Reading the interface between a minibinder and an ester cyclase

A single tryptophan sits among the prolines and leucines of a largely hydrophobic site on the target, an ester cyclase from Pseudonocardiaceae. Facing it is a helical minibinder of 63 residues. All structures and outcomes here are computed rather than measured, with each effect coming from a comparison of predicted interfaces.

Target sequence: MSSQTDFFSRFGDVWRTGKVDVLDELLPADVAYHMPPFEDMDRAGLKQVVTAFRQAFPDFALTVHEESHDGDTTAARWSCTATFTGASPLLPLAPTGLATAASGGHFIHWHDGVPIEVWHFGDWLGWLQRCGVMPPLG

Starting binder: DVDEAEREFEDRARAHFERKGYSDDALTRFSNFIRRLAFEAYLLTGDDDAVIEIFRTFKEKLR

The predicted pose of the binder on its target:
């Protein structure tokens, strides 16, 4: 049985590879996945988002810098890079070919060893600005 | 105005997704993501022009 400390390694690999079927092993079907500014989603919704994300950013690279596990809470801090090279339902635009980067974090709440709620905080606005999809604000 | 810019974006997004054969669920997720991103831009700037610019930018990129 994987420990809570193996979760981010395997979960990060889903985003690094697009192998979304691994989420069936990591998350309950009714997980509460919060990734603002996206609407909340369950496991099926997350599979769709990761699949579409990988189409847009196939060279996505992710580094986990810190993890903390305390009781039923797990937290991580990470950074990532990619290049916008493919259109997808997530970014249905002509790809810019431009690189982007962001930092972010996760909080995971466990119940009886099951990750029932996940908060995913990423800098989506900055991500889109740096890869040329959005203008600077103001 | 904001409502007009949002409506024009929604119409363009729907037509674009239809042409690409993307699902209705994907359209809803994308549209809501842009709408919520525009709301965050308003929170950061206090300026309706930032909201309008986001909707117009994505409308034009979906031509």
């Amino acid at each position: 049985m994987s420990s809570q400390t193996d979760f981010f390694s395997r979960f990060g690999d889903v985003w690094r590879t697009g192998k979304v079927d691994v989420l069936d092993e990591l998350l309950p079907a009714d997980v509460a996945y919060h990734m603002p500014p996206f609407e909340d989603m369950d496991r099926a919704g997350l599979k769709q988002v990761v699949t579409a994300f990988r189409q847009a950013f196939p060279d996505f690279a992710l580094t986990v810098h810190e993890e903390s596990h305390d009781g039923d809470t797990t937290a991580a801090r990470w950074s990532c890079t990619a290049t916008f090279t493919g259109a997808s339902p997530l970014l249905p635009l002509a790809p810019t070919g431009l690189a982007t980067a962001a930092s972010g974090g996760h909080f995971i709440h466990w119940h009886d060893g099951v990750p029932i709620e996940v908060w995913h905080f990423g800098d989506w606005l900055g991500w889109l600005q740096r890869c040329g999809v959005m203008p600077p604000l103001g | 105005d904001v409502d007009e810019a949002e409506r024009e974006f929604e119409d363009r997004a729907r037509a674009h997704f239809e042409r690409k054969g993307y699902s209705d669920d994907a359209l809803t997720r994308f549209s809501n993501f842009i709408r919520r991103l525009a709301f965050e831009a308003y929170l950061l700037t206090g300026d309706d022009d930032a909201v309008i610019e986001i909707f117009r930018t994505f409308k034009e990129k979906l031509r």

The tryptophan is the target's W124, and the binder's F33 lies against it and the neighbouring P37, F38 and L128. F33 belongs to the binder's second helix, which runs across the site. The first helix meets the target loop carrying P89 and P92, while the third covers the target's L93 and its tail around M134.

Once R36F+T45L is made, the binder is predicted to grip the target far more loosely than the starting design does. In the second helix, R36 donates a hydrogen bond to the backbone of the target's P37 and leans on E39. Phenylalanine still meets that proline but has no donor, which may be the cost, although L45 also changes things by reaching the target's G138. The starting design stays.

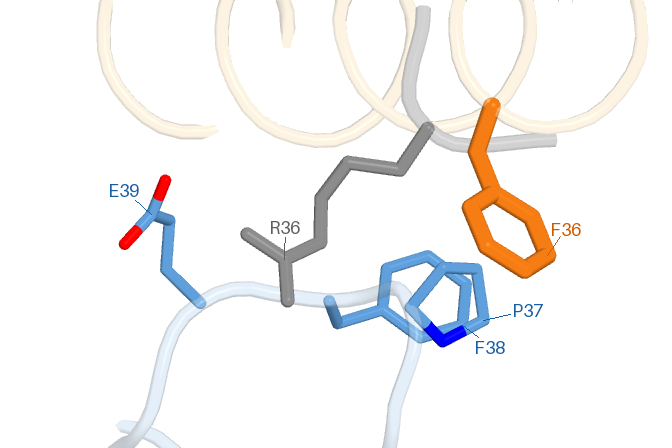
R36F beside the target's P37, F38 and E39, with the old side chain gray, the new one orange and target residues blue. Here and below, any dashes link polar atoms that lie close in one sampled model; the description keeps to bonds found in a majority of the models.

When it comes to R29S+F30T, predicted binding gets much worse. The binder's R29 lies along the target's F38 and V49 and hydrogen-bonds to Q48, while F30 rests on the target's P92. Shrinking both plausibly removes two supports from the second helix, but the variant cannot be placed reliably enough to read new contacts.

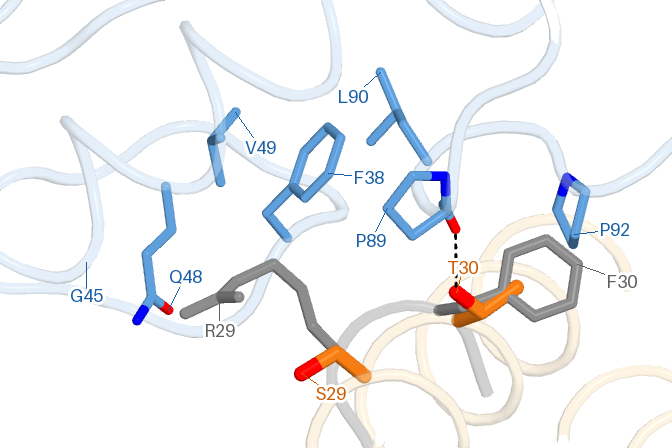
R29S+F30T with the target's F38, Q48, V49 and P92.

Given R29H+F58T, modelled binding drops. Histidine only grazes the target's E39, giving up the arginine's contacts. In the third helix, F58 covers the target's L93, V133 and M134, whereas threonine just brushes L93 and M134. Either loss could account for the drop.

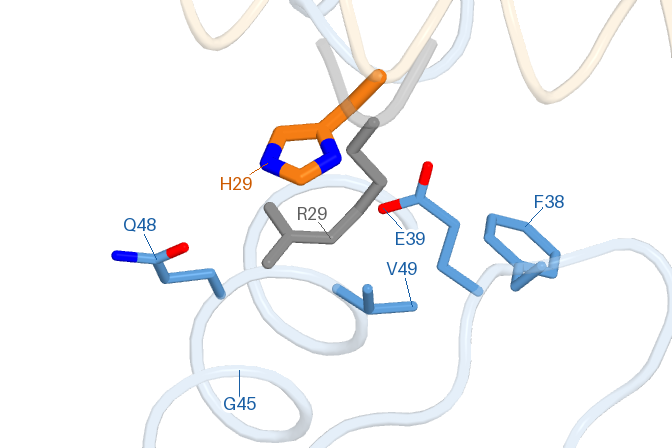
R29H near the target's F38, E39, Q48 and V49.

If the binder is edited by D25S+R36N, it is expected to bind more strongly. Binder position 25 has no lasting target contact in either form. Asparagine at 36 leaves the target's E39 but keeps the hydrogen bond to the backbone of P37. A shorter donor may make that bond with less flexibility to surrender, though the contacts alone do not explain the gain. Both replacements are carried forward as the best design so far.

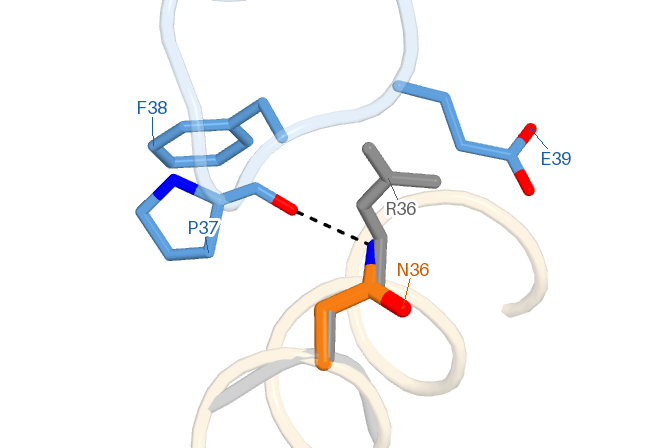
R36N next to the target's P37, F38 and E39.

If R29K+E40K is introduced, the predicted verdict is a large impairment. Lysine keeps the positive charge at binder position 29, yet merely skims the target's Q48 and loses F38 and V49. Charge alone therefore seems a poor substitute for arginine's reach and flat, hydrogen-bonding tip. At 40, a faint contact with the target's P37 disappears.

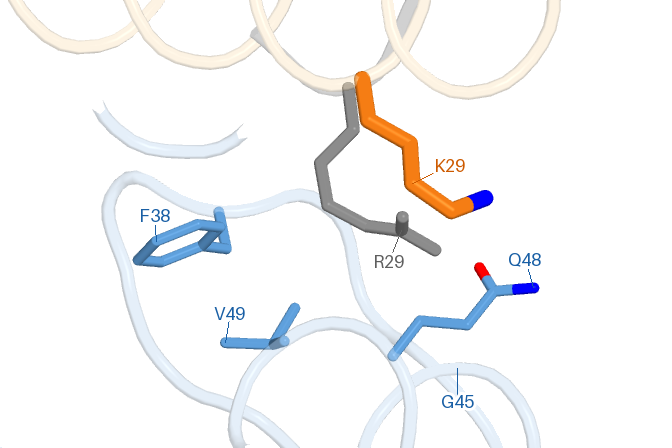
R29K with the target's F38, Q48 and V49.

The prediction for R29Y+E53Y is strongly affinity-reducing. Tyrosine at 29 settles against the target's E39 and G45, away from the arginine's partners, and a new hydrogen bond from the binder's S25 to the target's Q48 apparently cannot compensate. In the third helix, Y53 meets the target's P135 just as glutamate does, so suspicion falls mainly on position 29.

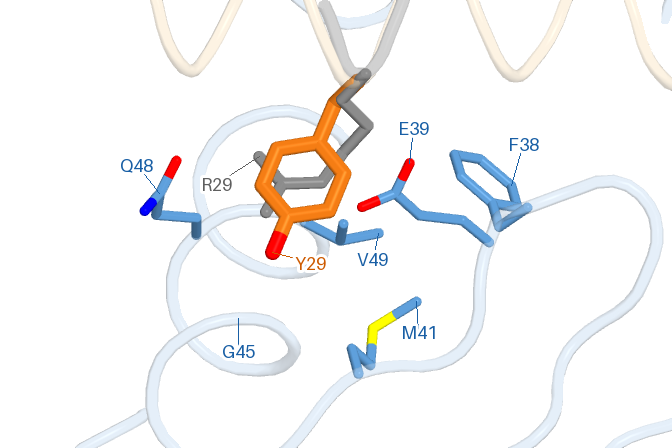
R29Y among the target's F38, E39, G45, Q48 and V49.

With A50K+K59V in place, the binder is predicted to hold the target more tightly than the best design so far does. Both lie in the third helix. Alanine at 50 makes no steady contact, but lysine lies along the target's L137 and hydrogen-bonds to the backbones of P136 and L137. An amine on a long carbon chain suits a hydrophobic tail with exposed carbonyls. Position 59 stays off the interface, so K50 is the likelier contributor, though it is not tested alone. Both are kept, making this the best design so far.

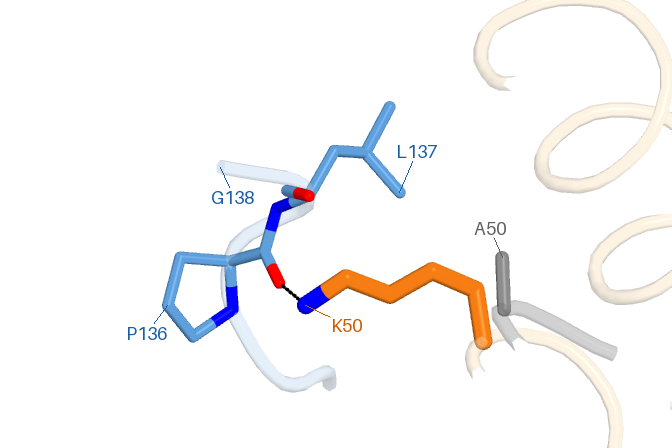
A50K alongside the target's P136, L137 and G138.

As for L37E+E40R, computed binding gets much worse. The binder's L37 nestles among the target's P37, L125 and M134, and glutamate retains only M134. R40 does reach the target's L125, but the hydrogen bond from the binder's R29 to Q48 is lost. A charge is probably costly in such oily surroundings.

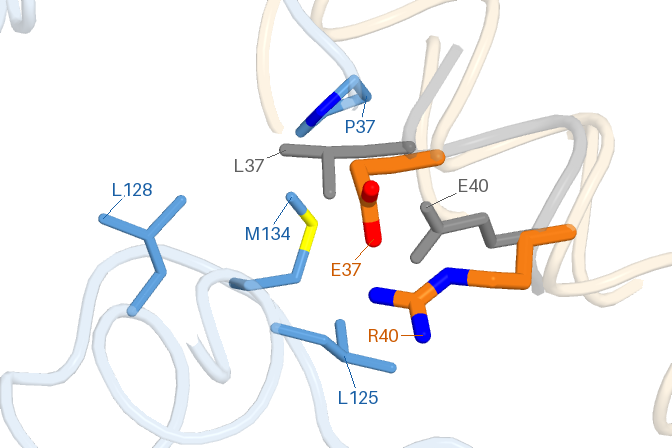
L37E+E40R with the target's P37, L125, L128 and M134.

Predicted binding falls with F17Y+K50W. In the first helix, tyrosine preserves the phenylalanine's contacts with the target's P89 and P92 and adds a hydrogen bond to the backbone of P89. Tryptophan at 50 spreads over the target's P136, L137 and G138 but forfeits the lysine's hydrogen bonds, suggesting that coverage does not replace them.

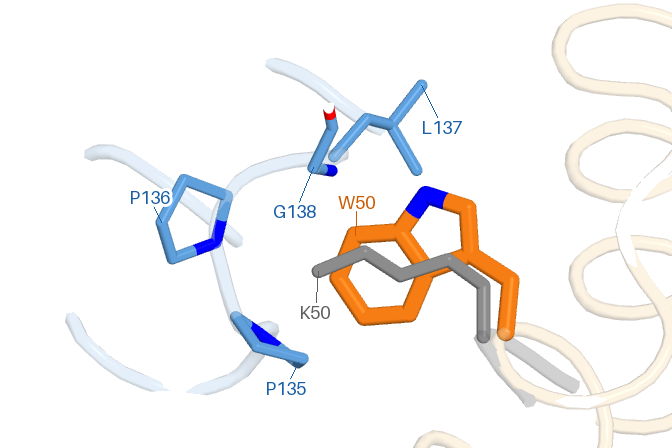
K50W against the target's P135, P136, L137 and G138.

Edited by A26E+L44A, the binder is expected to bind about as strongly as the best design so far. Within the second helix, glutamate at 26 firms up a marginal contact with the target's P89, while alanine at 44 nearly lets go of the target's L137. These effects may cancel, or both may be small. Neither replacement is kept.

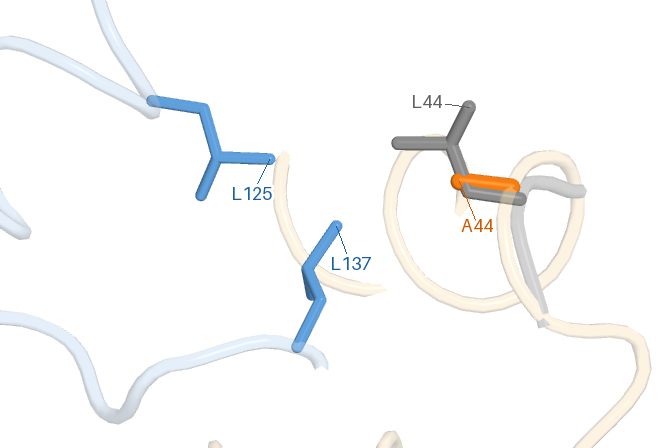
L44A near the target's L125 and L137.

If R14K+A15E is introduced, the predicted verdict is essentially no change. Neither of these first-helix positions holds a contact with the target before or after, which probably explains the tolerance. The best design so far is retained.

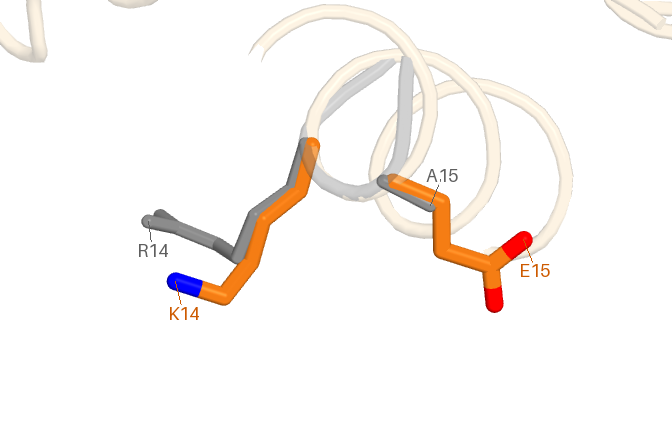
R14K+A15E, with no target residue close enough to be drawn.

L37H+K61E is predicted to reduce affinity sharply. A polar ring replaces the binder's leucine in its hydrophobic niche, and a shorter, acidic side chain replaces the third-helix lysine that lies across the target's L93 and V133. Both could spoil nonpolar packing, but the modelled placement is too uncertain to show how.

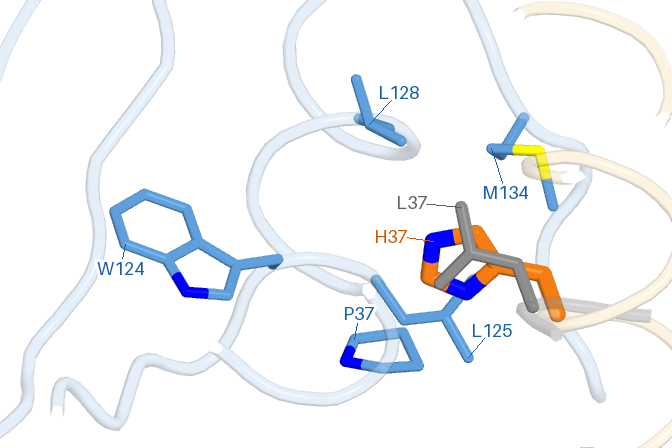
L37H with the target's P37, W124, L125 and M134.

Once F17K+K50R is made, the modelled grip becomes far looser. Lysine at 17 abandons the target's P89 and P92, whose rings suit an aromatic partner. Arginine at 50 still touches the target's L137 but makes neither backbone hydrogen bond, despite its charge. The two losses cannot be separated.

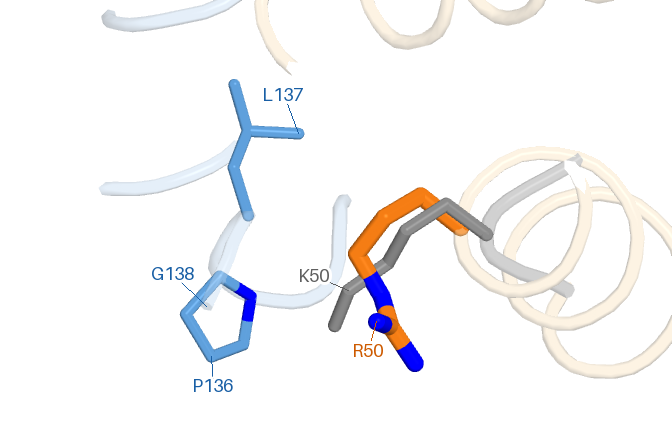
K50R beside the target's P136, L137 and G138.

Turning to N36V+K50M, predicted binding gets worse. Valine remains against the target's P37, and methionine lies along the target's P135 and L137, but neither side chain can donate a hydrogen bond. Both positions thus seem to want a polar tip that can meet the target's backbone.

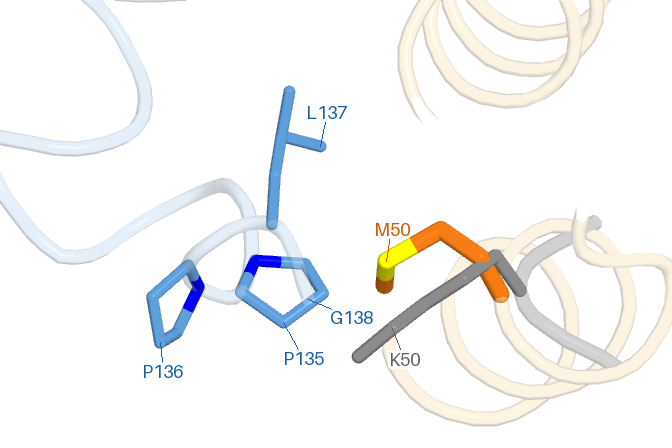
K50M along the target's P135, P136, L137 and G138.

Given A26R+R29H, computed binding drops steeply. Arginine at 26 leans on the target's P89, while histidine at 29 again manages only a glancing contact with the target's E39. An arginine one helical turn away does not appear to stand in for R29.

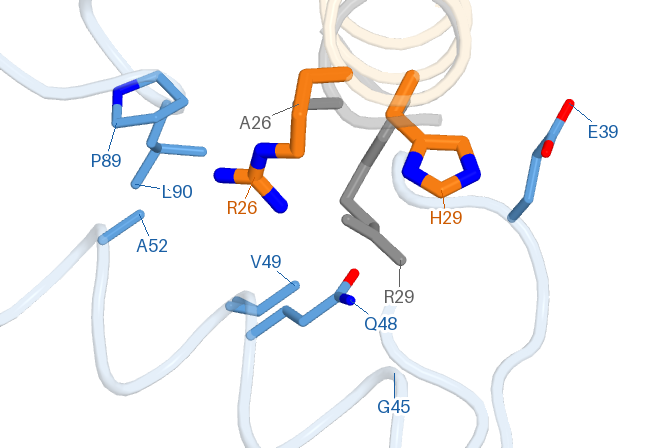
A26R+R29H with the target's E39, Q48, V49 and P89.

If the binder takes L44E+K50A, it is expected to bind less strongly. Glutamate at 44 keeps touching the target's L137, though it sets a charge against a hydrocarbon. Alanine at 50 scarcely reaches that leucine and loses the backbone hydrogen bonds, which fits a useful role for the lysine without isolating it.

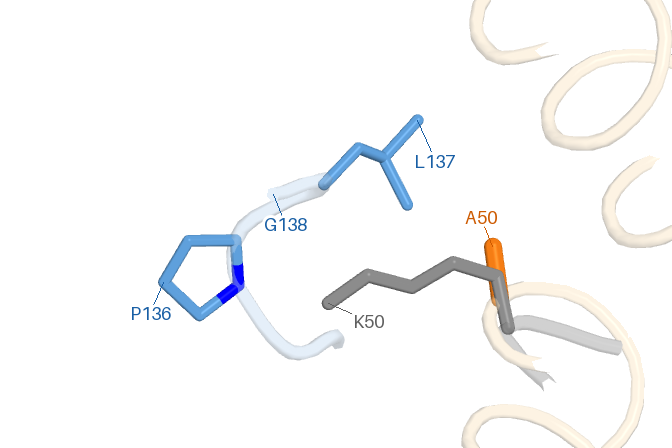
K50A near the target's P136, L137 and G138.

For F30W+L37Y, the predicted verdict is a severe impairment. Tryptophan at 30 extends from the target's P92 to L91 and L93. Tyrosine at 37 leaves the target's P37, keeps L125 and M134, and reaches L137 and P135, hydrogen-bonding to the latter's backbone. Elsewhere, the binder's H16 and R29 lose their hydrogen bonds to the target's P92 and Q48. The larger rings may be pushing the binder out of position.

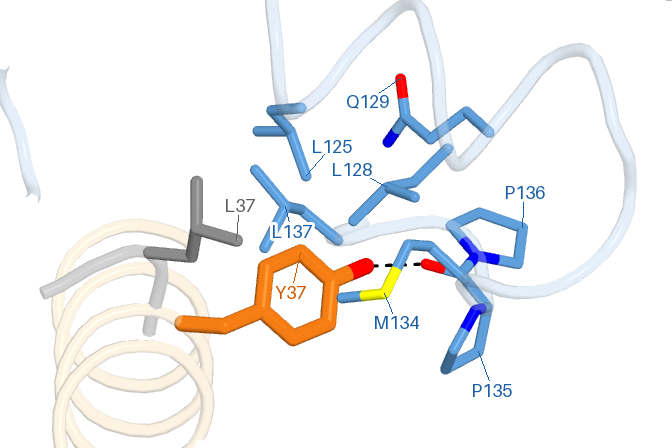
L37Y among the target's L125, M134, P135 and L137.

F30I+L62I is computed to be strongly affinity-reducing. The binder's F30 and its third-helix L62 both rest on the target's P92, with L62 also touching L93. Isoleucine is hydrophobic too, but branches close to the backbone and may fit poorly. No dependable binding arrangement emerges, so that explanation remains tentative.

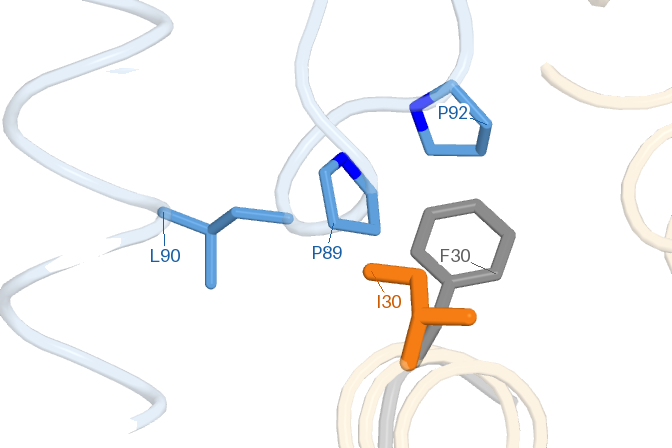
F30I with the target's P89, L90 and P92.

The best design overall carries D25S+R36N+A50K+K59V. Its interface is modelled with confidence, and it is predicted to bind more strongly than the starting design.

Final binder: DVDEAEREFEDRARAHFERKGYSDSALTRFSNFIRNLAFEAYLLTGDDDKVIEIFRTFVEKLR

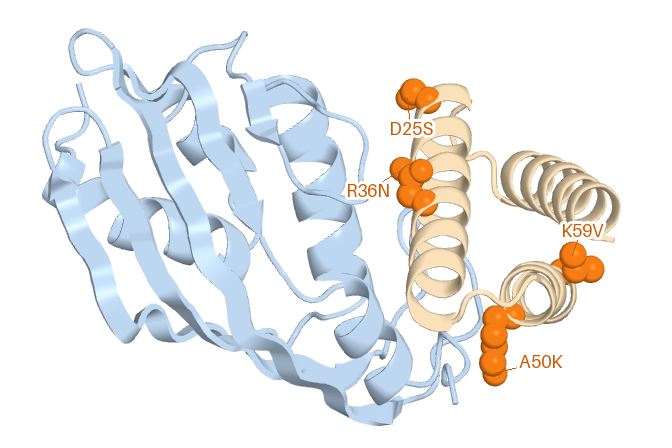
The whole final complex, with the target pale blue, the binder pale orange and the side chains that differ from the start as orange spheres.

For this target, the predictions favor a closely fitted hydrophobic core with a few well-placed hydrogen-bond donors. On the binder, that means aromatic rings at 17 and 30 against the target's P89 and P92, leucine at 37 between the target's L125 and M134, and phenylalanine at 58 over the target's V133 and M134. The binder's F33, against the target's W124, looks central but is never varied. The favored donors are arginine at 29 for the target's Q48, asparagine at 36 for the backbone of the target's P37, and lysine at 50 for the backbone of the target's P136 and L137.

Because replacements come in pairs, these preferences are inferences. The predictions argue against replacing R29, even with lysine, against removing the donors at 36 and 50, against charge or extra bulk at 37, and against shrinking or enlarging F30. Binder positions 14 and 15, away from the target, appear to leave more freedom.